# A minibinder against an MmcQ/YjbR family protein

Our target is an MmcQ/YjbR family DNA-binding protein from Neisseriales, possibly a single domain of it: MAEHAAALPGATADIKWGDNLVFSVGDRMFALFRPIGAPDSLWCKVDPARFLELTDIPGVRPAPYLARASWICIDSPAALPPETLAELLLDAHRLVAAKLSKKRRQALGLP

We start from this 63-residue helical minibinder: MSRRRRRRFLEAALIALHLGREDPEAREGFPEVREAFSRFSGIPPGALETFEEFVRLVERFLQ

Co-folded model of the target and the binder:
């Protein structure tokens, strides 16, 4: 799964706050894998319109303190099909990239 | 609280605080972070003057 996030345009990976593998676009975080190596959770930004339906899925809940920002926590990589996880990572990247200035998006080769 | 749970709690607090720098909606969770940290640390919520002082304090507990 982390490979899908790493392949997204302008994505950068960092290890932060201990052993969190953090993915950003334009210095804005869109996903975290916790812990690195053998992740037992994935946090990502989601579309606010999908937040309630996603958090209703067993093994998916609001990320701590971030419900109002529409971040979810997926408690196990096996809680969702790999295809669904890849789509969520793509959407997280899109949502966060859309918050960047036009100048920054152009510099990163983003729409 | 176990050492692993303690670390997980502090990391989650820091993630939320750092997201609040870039996302105003994430700042809506800051009162919850402050209350949770106050219960964890025993430090009264009103003792923390600025956002940056609070972030540094949480970072110190993680170390």
């Amino acid at each position: 799964m982390a490979e899908h996030a790493a392949a997204l345009p302008g994505a950068t990976a960092d290890i932060k706050w201990g052993d969190n593998l953090v993915f950003s676009v334009g210095d804005r975080m869109f996903a975290l894998f916790r812990p690195i190596g053998a992740p037992d959770s994935l946090w990502c930004k989601v579309d606010p319109a999908r937040f309630l339906e996603l958090t209703d899925i067993p093994g998916v809940r609001p990320a701590p303190y971030l419900a109002r920002a529409s971040w979810i926590c997926i408690d196990s990589p096996a809680a969702l099909p790999p295809e669904t996880l890849a789509e969520l990572l793509l959407d997280a990247h899109r949502l966060v990239a859309a918050k960047l200035s036009k100048k920054r998006r152009q510099a990163l080769g983003l729409p | 609280m176990s050492r692993r749970r303690r670390r997980r709690f502090l990391e989650a607090a820091l993630i939320a605080l750092h997201l609040g720098r870039e996302d105003p909606e994430a700042r809506e969770g800051f009162p919850e972070v402050r209350e949770a940290f106050s219960r964890f640390s025993g430090i009264p919520p009103g003792a923390l003057e600025t956002f940056e002082e609070f972030v540094r304090l949480v970072e110190r507990f993680l170390q």

On the target, the site includes strand residues Arg28, Met29, Leu32, Arg34, Trp43 and Trp71, one loop bearing Trp17 and another bearing Pro64, Tyr65 and Leu66. The binder lays helix 1 across this surface, with helix 2 beside Tyr65, Arg68 and Ala69.

Every structure and outcome here comes from a computer prediction, and none from an experiment. We compare each mutant with the parent sequence, meaning the best design so far.

## Along helix 1

We begin with binder Leu19 to Arg, which is predicted to diminish binding sharply. The leucine rests against the target's Met29, Leu66 and Trp71. Arginine reaches the same residues, but it brings a positive charge into a nonpolar patch and close to the target's Arg28, probably a costly combination. Elsewhere, binder Glu11 loses its hydrogen bond to the target's Asn20.

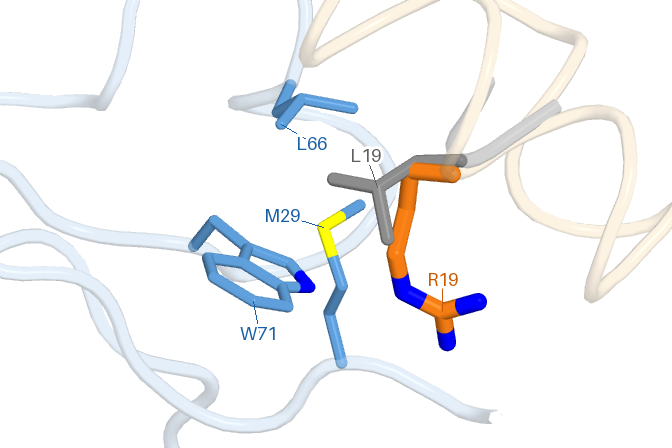
Binder Leu19 to Arg beside Met29, Leu66 and Trp71, with the old side chain in gray, the new one in orange and target residues in blue. Here and below, any dashes link polar atoms that lie close in one sampled model; the text follows the consensus of the predictions, so the two can differ.

Changing binder Arg8 to Trp is expected to hurt. The arginine forms a salt bridge with the target's Asp40, although it also lies near the like-charged Arg34. Tryptophan leans on Arg34 and Pro64 and makes a hydrogen bond to Arg34 involving the backbone. Apparently these gains do not repay the lost salt bridge.

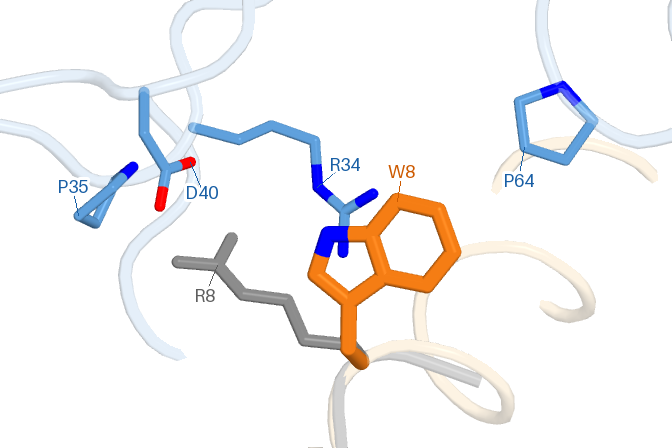
Binder Arg8 to Trp, with the target's Arg34, Pro35, Asp40 and Pro64.

With binder Glu22 to Ile, predicted affinity falls. The glutamate lies against the target's Arg28, with a backbone hydrogen bond there, and also hydrogen-bonds to the backbone of Met29. Isoleucine keeps only the packing against Arg28, which suggests that this strand needs a polar partner.

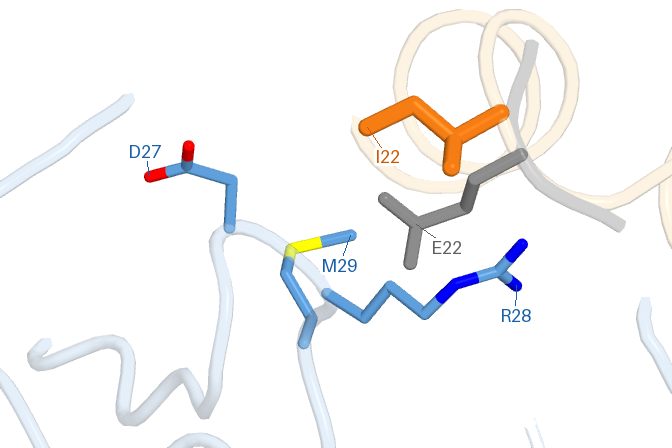
Binder Glu22 to Ile, with the target's Asp27, Arg28 and Met29.

## Around the target's Trp43 and Arg34

The mutant with binder Ala12 to Gly is expected to be a much weaker binder. Alanine's methyl group sits against the target's Trp43 and Pro64, whereas glycine only grazes Trp43 and Tyr65. Removing the methyl probably leaves a gap, and glycine's flexibility may also loosen the helix.

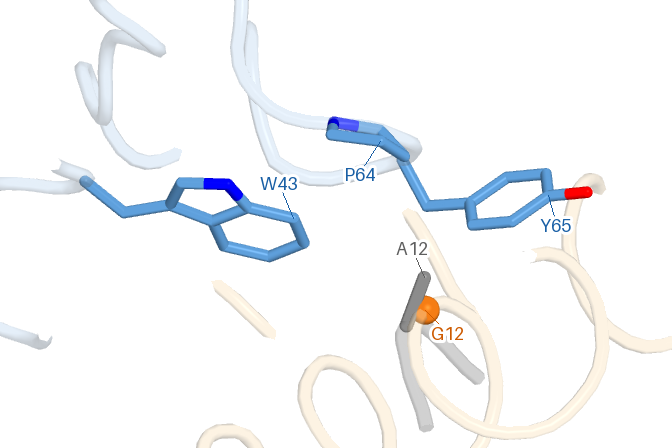
Binder Ala12 to Gly, with the target's Trp43, Pro64 and Tyr65.

Next comes binder Ile15 to Leu, and predicted affinity falls steeply. Isoleucine nestles among the target's Trp17, Leu32, Arg34 and Trp43. Leucine gives up Arg34 and reaches Met29 and Leu66, while binder Ala12 loses touch with Trp43. The two side chains are isomers, so shape is the likely issue: moving the branch point may disturb how the helix settles.

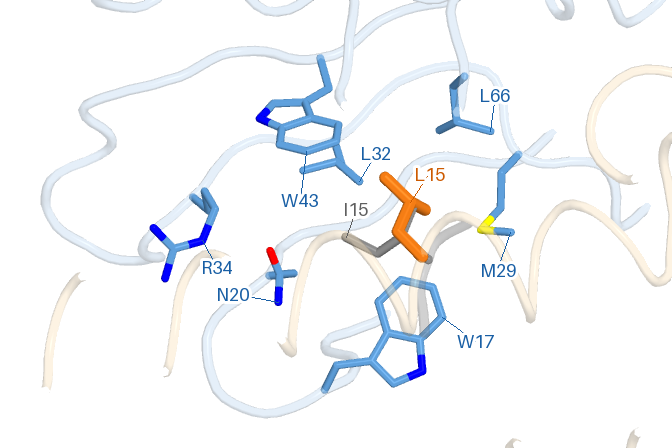
Binder Ile15 to Leu among the target's Trp17, Asn20, Met29, Leu32, Arg34, Trp43 and Leu66.

Binder Glu11 to Val leaves predicted binding about where it was, so we keep the parent sequence. Valine still touches the target's Trp17, but loses the hydrogen bond to Asn20 and the salt bridge with Arg34. It also removes a negative charge near the target's Asp19, and binder Arg7 gains a hydrogen bond to the Trp17 backbone. These effects may roughly cancel.

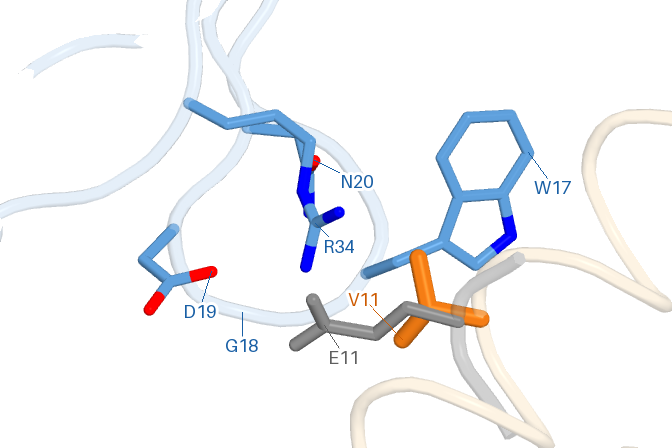
Binder Glu11 to Val, with the target's Trp17, Gly18, Asp19, Asn20 and Arg34.

Binder Ala12 to Asn is predicted to boost binding. Asparagine preserves alanine's contacts with the target's Trp43 and Pro64 and adds a hydrogen bond to Arg34. Together with the glycine result, this suggests that the position needs filling and benefits from a polar tip. Binder Ile15 slips off Arg34 and Glu22 loses its bond to the Met29 backbone, evidently a tolerable price. We carry Asn12 forward in the parent sequence.

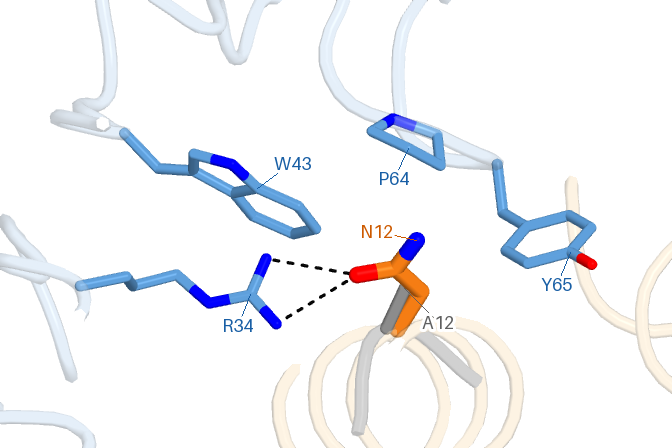
Binder Ala12 to Asn, with the target's Arg34, Trp43, Pro64 and Tyr65.

## Helix 2 beside the target's Tyr65 and Ala69

For binder Gly29 to Val, the prediction is diminished binding. Glycine only brushes the target's Tyr65, and valine makes little more of the position, just skimming Tyr65 and Leu66. Meanwhile, binder Glu22 stops packing against the target's Arg28, and binder Glu25 leaves Ala69. The added bulk may nudge the helices out of place.

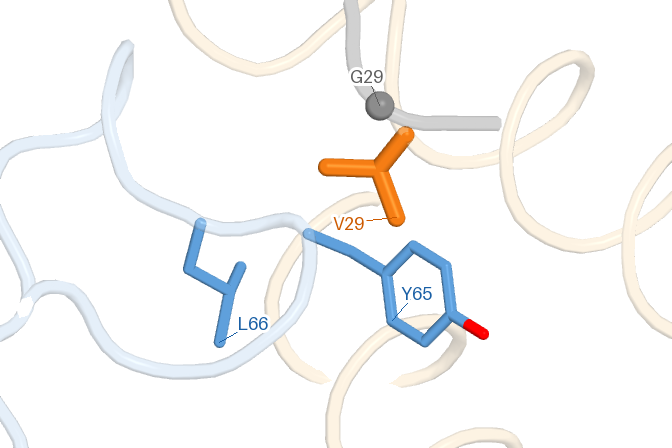
Binder Gly29 to Val, with the target's Tyr65 and Leu66.

Binder Val33 to Ile is expected to make little difference. Either side chain lies against the target's Tyr65, but in the mutant, binder Ala36 loses contact with that ring. The extra carbon seems to buy nothing overall, and Val33 stays.

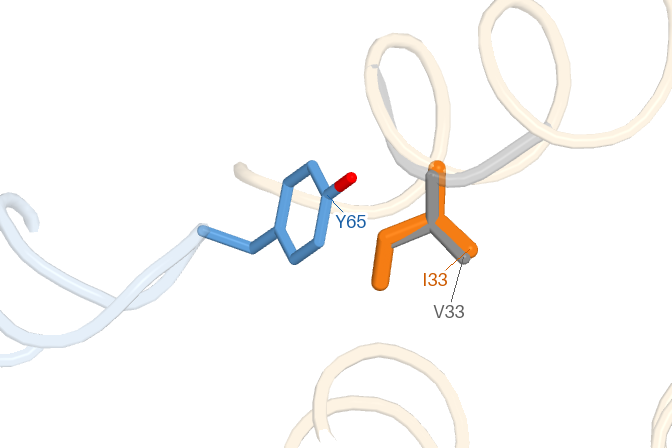
Binder Val33 to Ile beside the target's Tyr65.

When we take binder Glu25 to Asp, predicted affinity holds roughly steady. The shorter side chain still meets the target's Ala69 but no longer forms a salt bridge with Lys45. That bridge therefore seems to contribute little, and the parent sequence is unchanged.

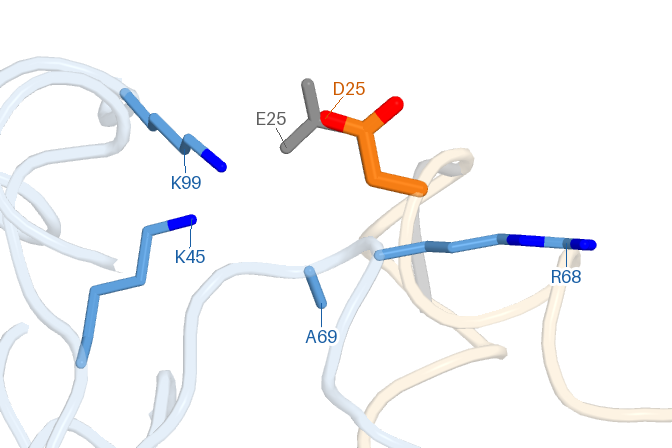
Binder Glu25 to Asp, with the target's Lys45, Arg68, Ala69 and Lys99.

## Around the target's Met29

We return to binder Ile15 to Leu, now with Asn12 present, and the mutation is expected to hurt. Leucine keeps the target's Trp17, Leu32 and Trp43 and again extends to Met29 and Leu66, while binder Glu11 loses its hydrogen bond to Asn20. In both backgrounds, touching more of the target seems to matter less than having isoleucine's shape.

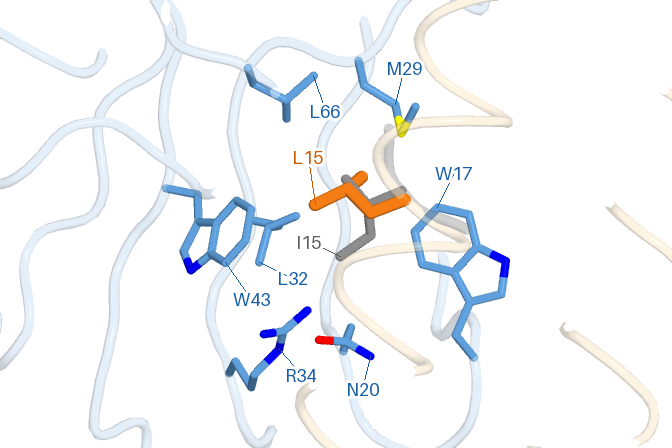
Binder Ile15 to Leu in the Asn12 background, with the target's Trp17, Asn20, Met29, Leu32, Arg34, Trp43 and Leu66.

With binder Glu22 to Gln, predicted affinity rises. In the parent sequence, the glutamate forms a salt bridge with the target's Arg28. Glutamine gives that up, keeps the packing and backbone hydrogen bond with Arg28, and both touches Met29 and hydrogen-bonds to its backbone. Binder Ile15 also regains Arg34, and binder Asp23 pairs with the target's Lys45.

Recall that isoleucine loses the hydrogen bonds here. These bonds seem more valuable than charge, and an amide can donate as well as accept them. Gln22 joins Asn12 in the parent sequence.

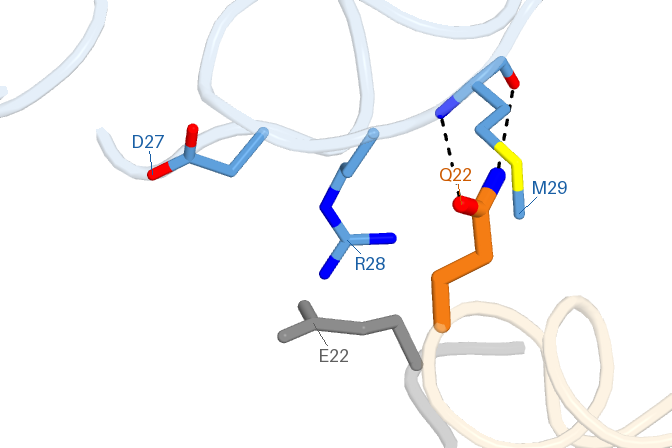
Binder Glu22 to Gln, with the target's Asp27, Arg28 and Met29.

Shortening binder Leu19 to Ala is predicted to diminish binding. Alanine still touches the target's Leu66 but falls short of Met29 and Trp71, and a new hydrogen bond from binder His18 to the target's Trp17 does not appear to compensate. With the arginine result, this points to a patch that needs a side chain both sizeable and nonpolar.

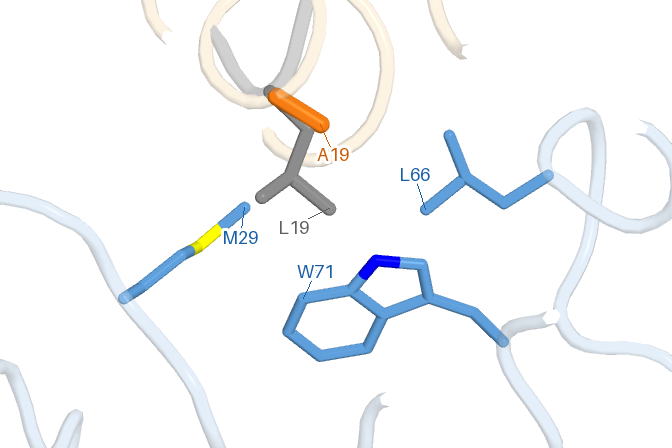
Binder Leu19 to Ala, with the target's Met29, Leu66 and Trp71.

## The target's Tyr65, Ala69 and Trp17

The mutant with binder Ala36 to Asp is expected to bind about as well as the parent sequence. Aspartate keeps alanine's contact with the target's Tyr65 and adds a hydrogen bond to it. That bond may merely replace one to water, yielding little net gain. We keep Ala36.

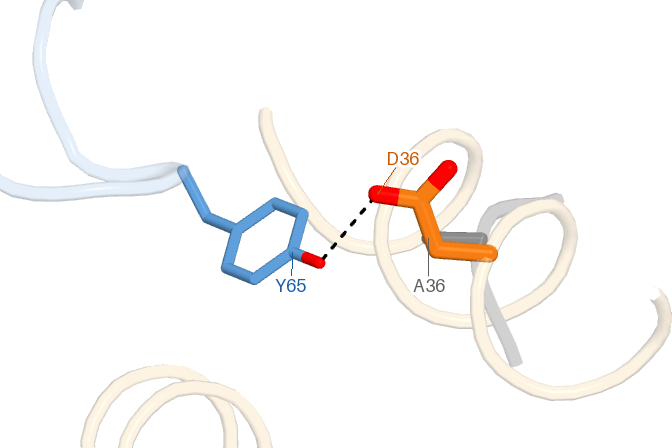
Binder Ala36 to Asp beside the target's Tyr65.

Binder Glu32 to Val gives what is expected to be a weaker binder. Both residues lie against the target's Tyr65, and binder Glu28 even gains a salt bridge with the target's Arg68, so the contacts do not explain the loss. One possibility is that valine, which branches close to the backbone, suits the helix less well.

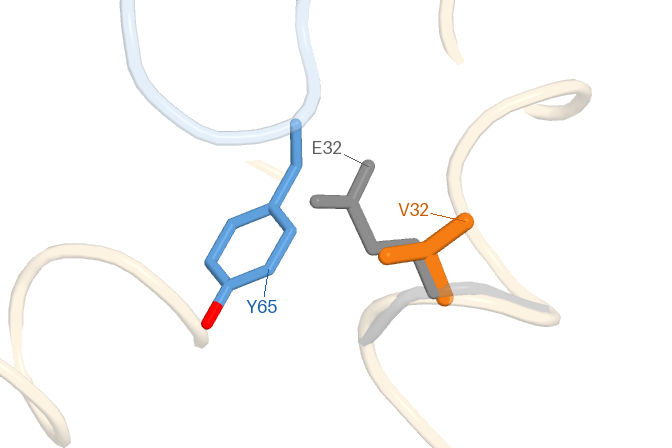
Binder Glu32 to Val beside the target's Tyr65.

We revisit binder Glu25 to Asp, now with Gln22 present, and predicted binding is essentially unchanged. Here the glutamate has no salt bridge to lose, and both residues simply touch the target's Ala69. Either length seems acceptable, and Glu25 remains.

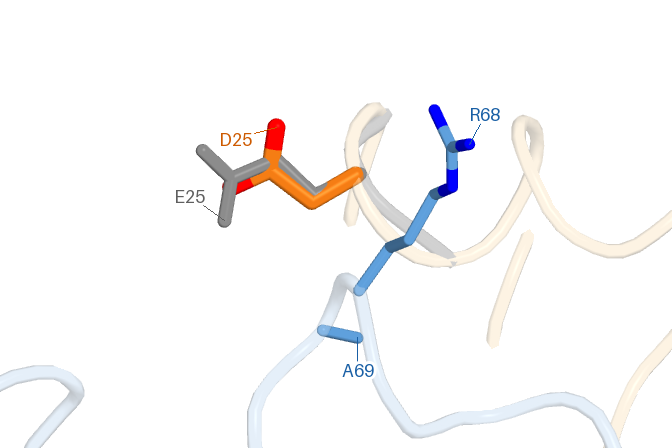
Binder Glu25 to Asp in the Gln22 background, with the target's Arg68 and Ala69.

Binder Leu14 to Phe is expected to hurt considerably. Both side chains rest on the target's Trp17, and binder Glu11 loses its hydrogen bond to Asn20. That bond alone is an unlikely explanation, since the Glu11 to Val mutant does without it. The rigid ring may fit poorly against Trp17, but the contacts leave the cause open.

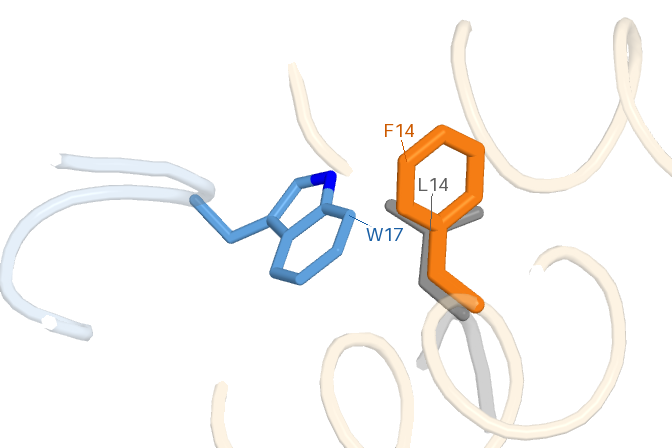
Binder Leu14 to Phe beside the target's Trp17.

## The interface as a whole

The best design carries Ala12 to Asn and Glu22 to Gln. It is expected to be a stronger binder than the starting design, and its interface is modelled with confidence.

Here is its sequence: MSRRRRRRFLENALIALHLGRQDPEAREGFPEVREAFSRFSGIPPGALETFEEFVRLVERFLQ

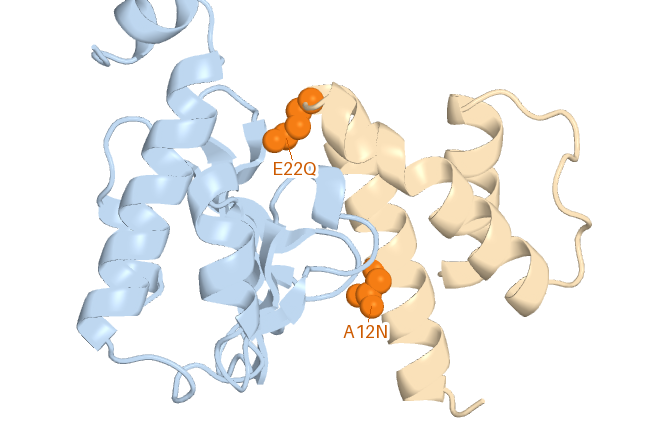
The final complex, with the target in pale blue, the binder in pale orange and the side chains that differ from the start as orange spheres.

So what does this target want? The predictions favor a closely fitted nonpolar face on binder helix 1: Leu14 against the target's Trp17, Ile15 among Trp17, Leu32 and Trp43, and Leu19 over Met29, Leu66 and Trp71. Beside that face, they favor neutral amides that both pack and hydrogen-bond, with binder Asn12 reaching the target's Arg34 and binder Gln22 meeting Arg28 and the Met29 backbone.

They also favor keeping binder Arg8, which pairs with the target's Asp40 in the starting design, along with Gly29 and Glu32 near the target's Tyr65. Binder positions 11, 25, 33 and 36 tolerate the substitutions tried, without a clear predicted gain.

On the binder, the changes to avoid are tryptophan at 8, glycine at 12, phenylalanine at 14, leucine at 15, arginine or alanine at 19, isoleucine at 22, and valine at 29 or 32. Throughout, the predictions appear to reward shape and well-placed hydrogen bonds more than added bulk.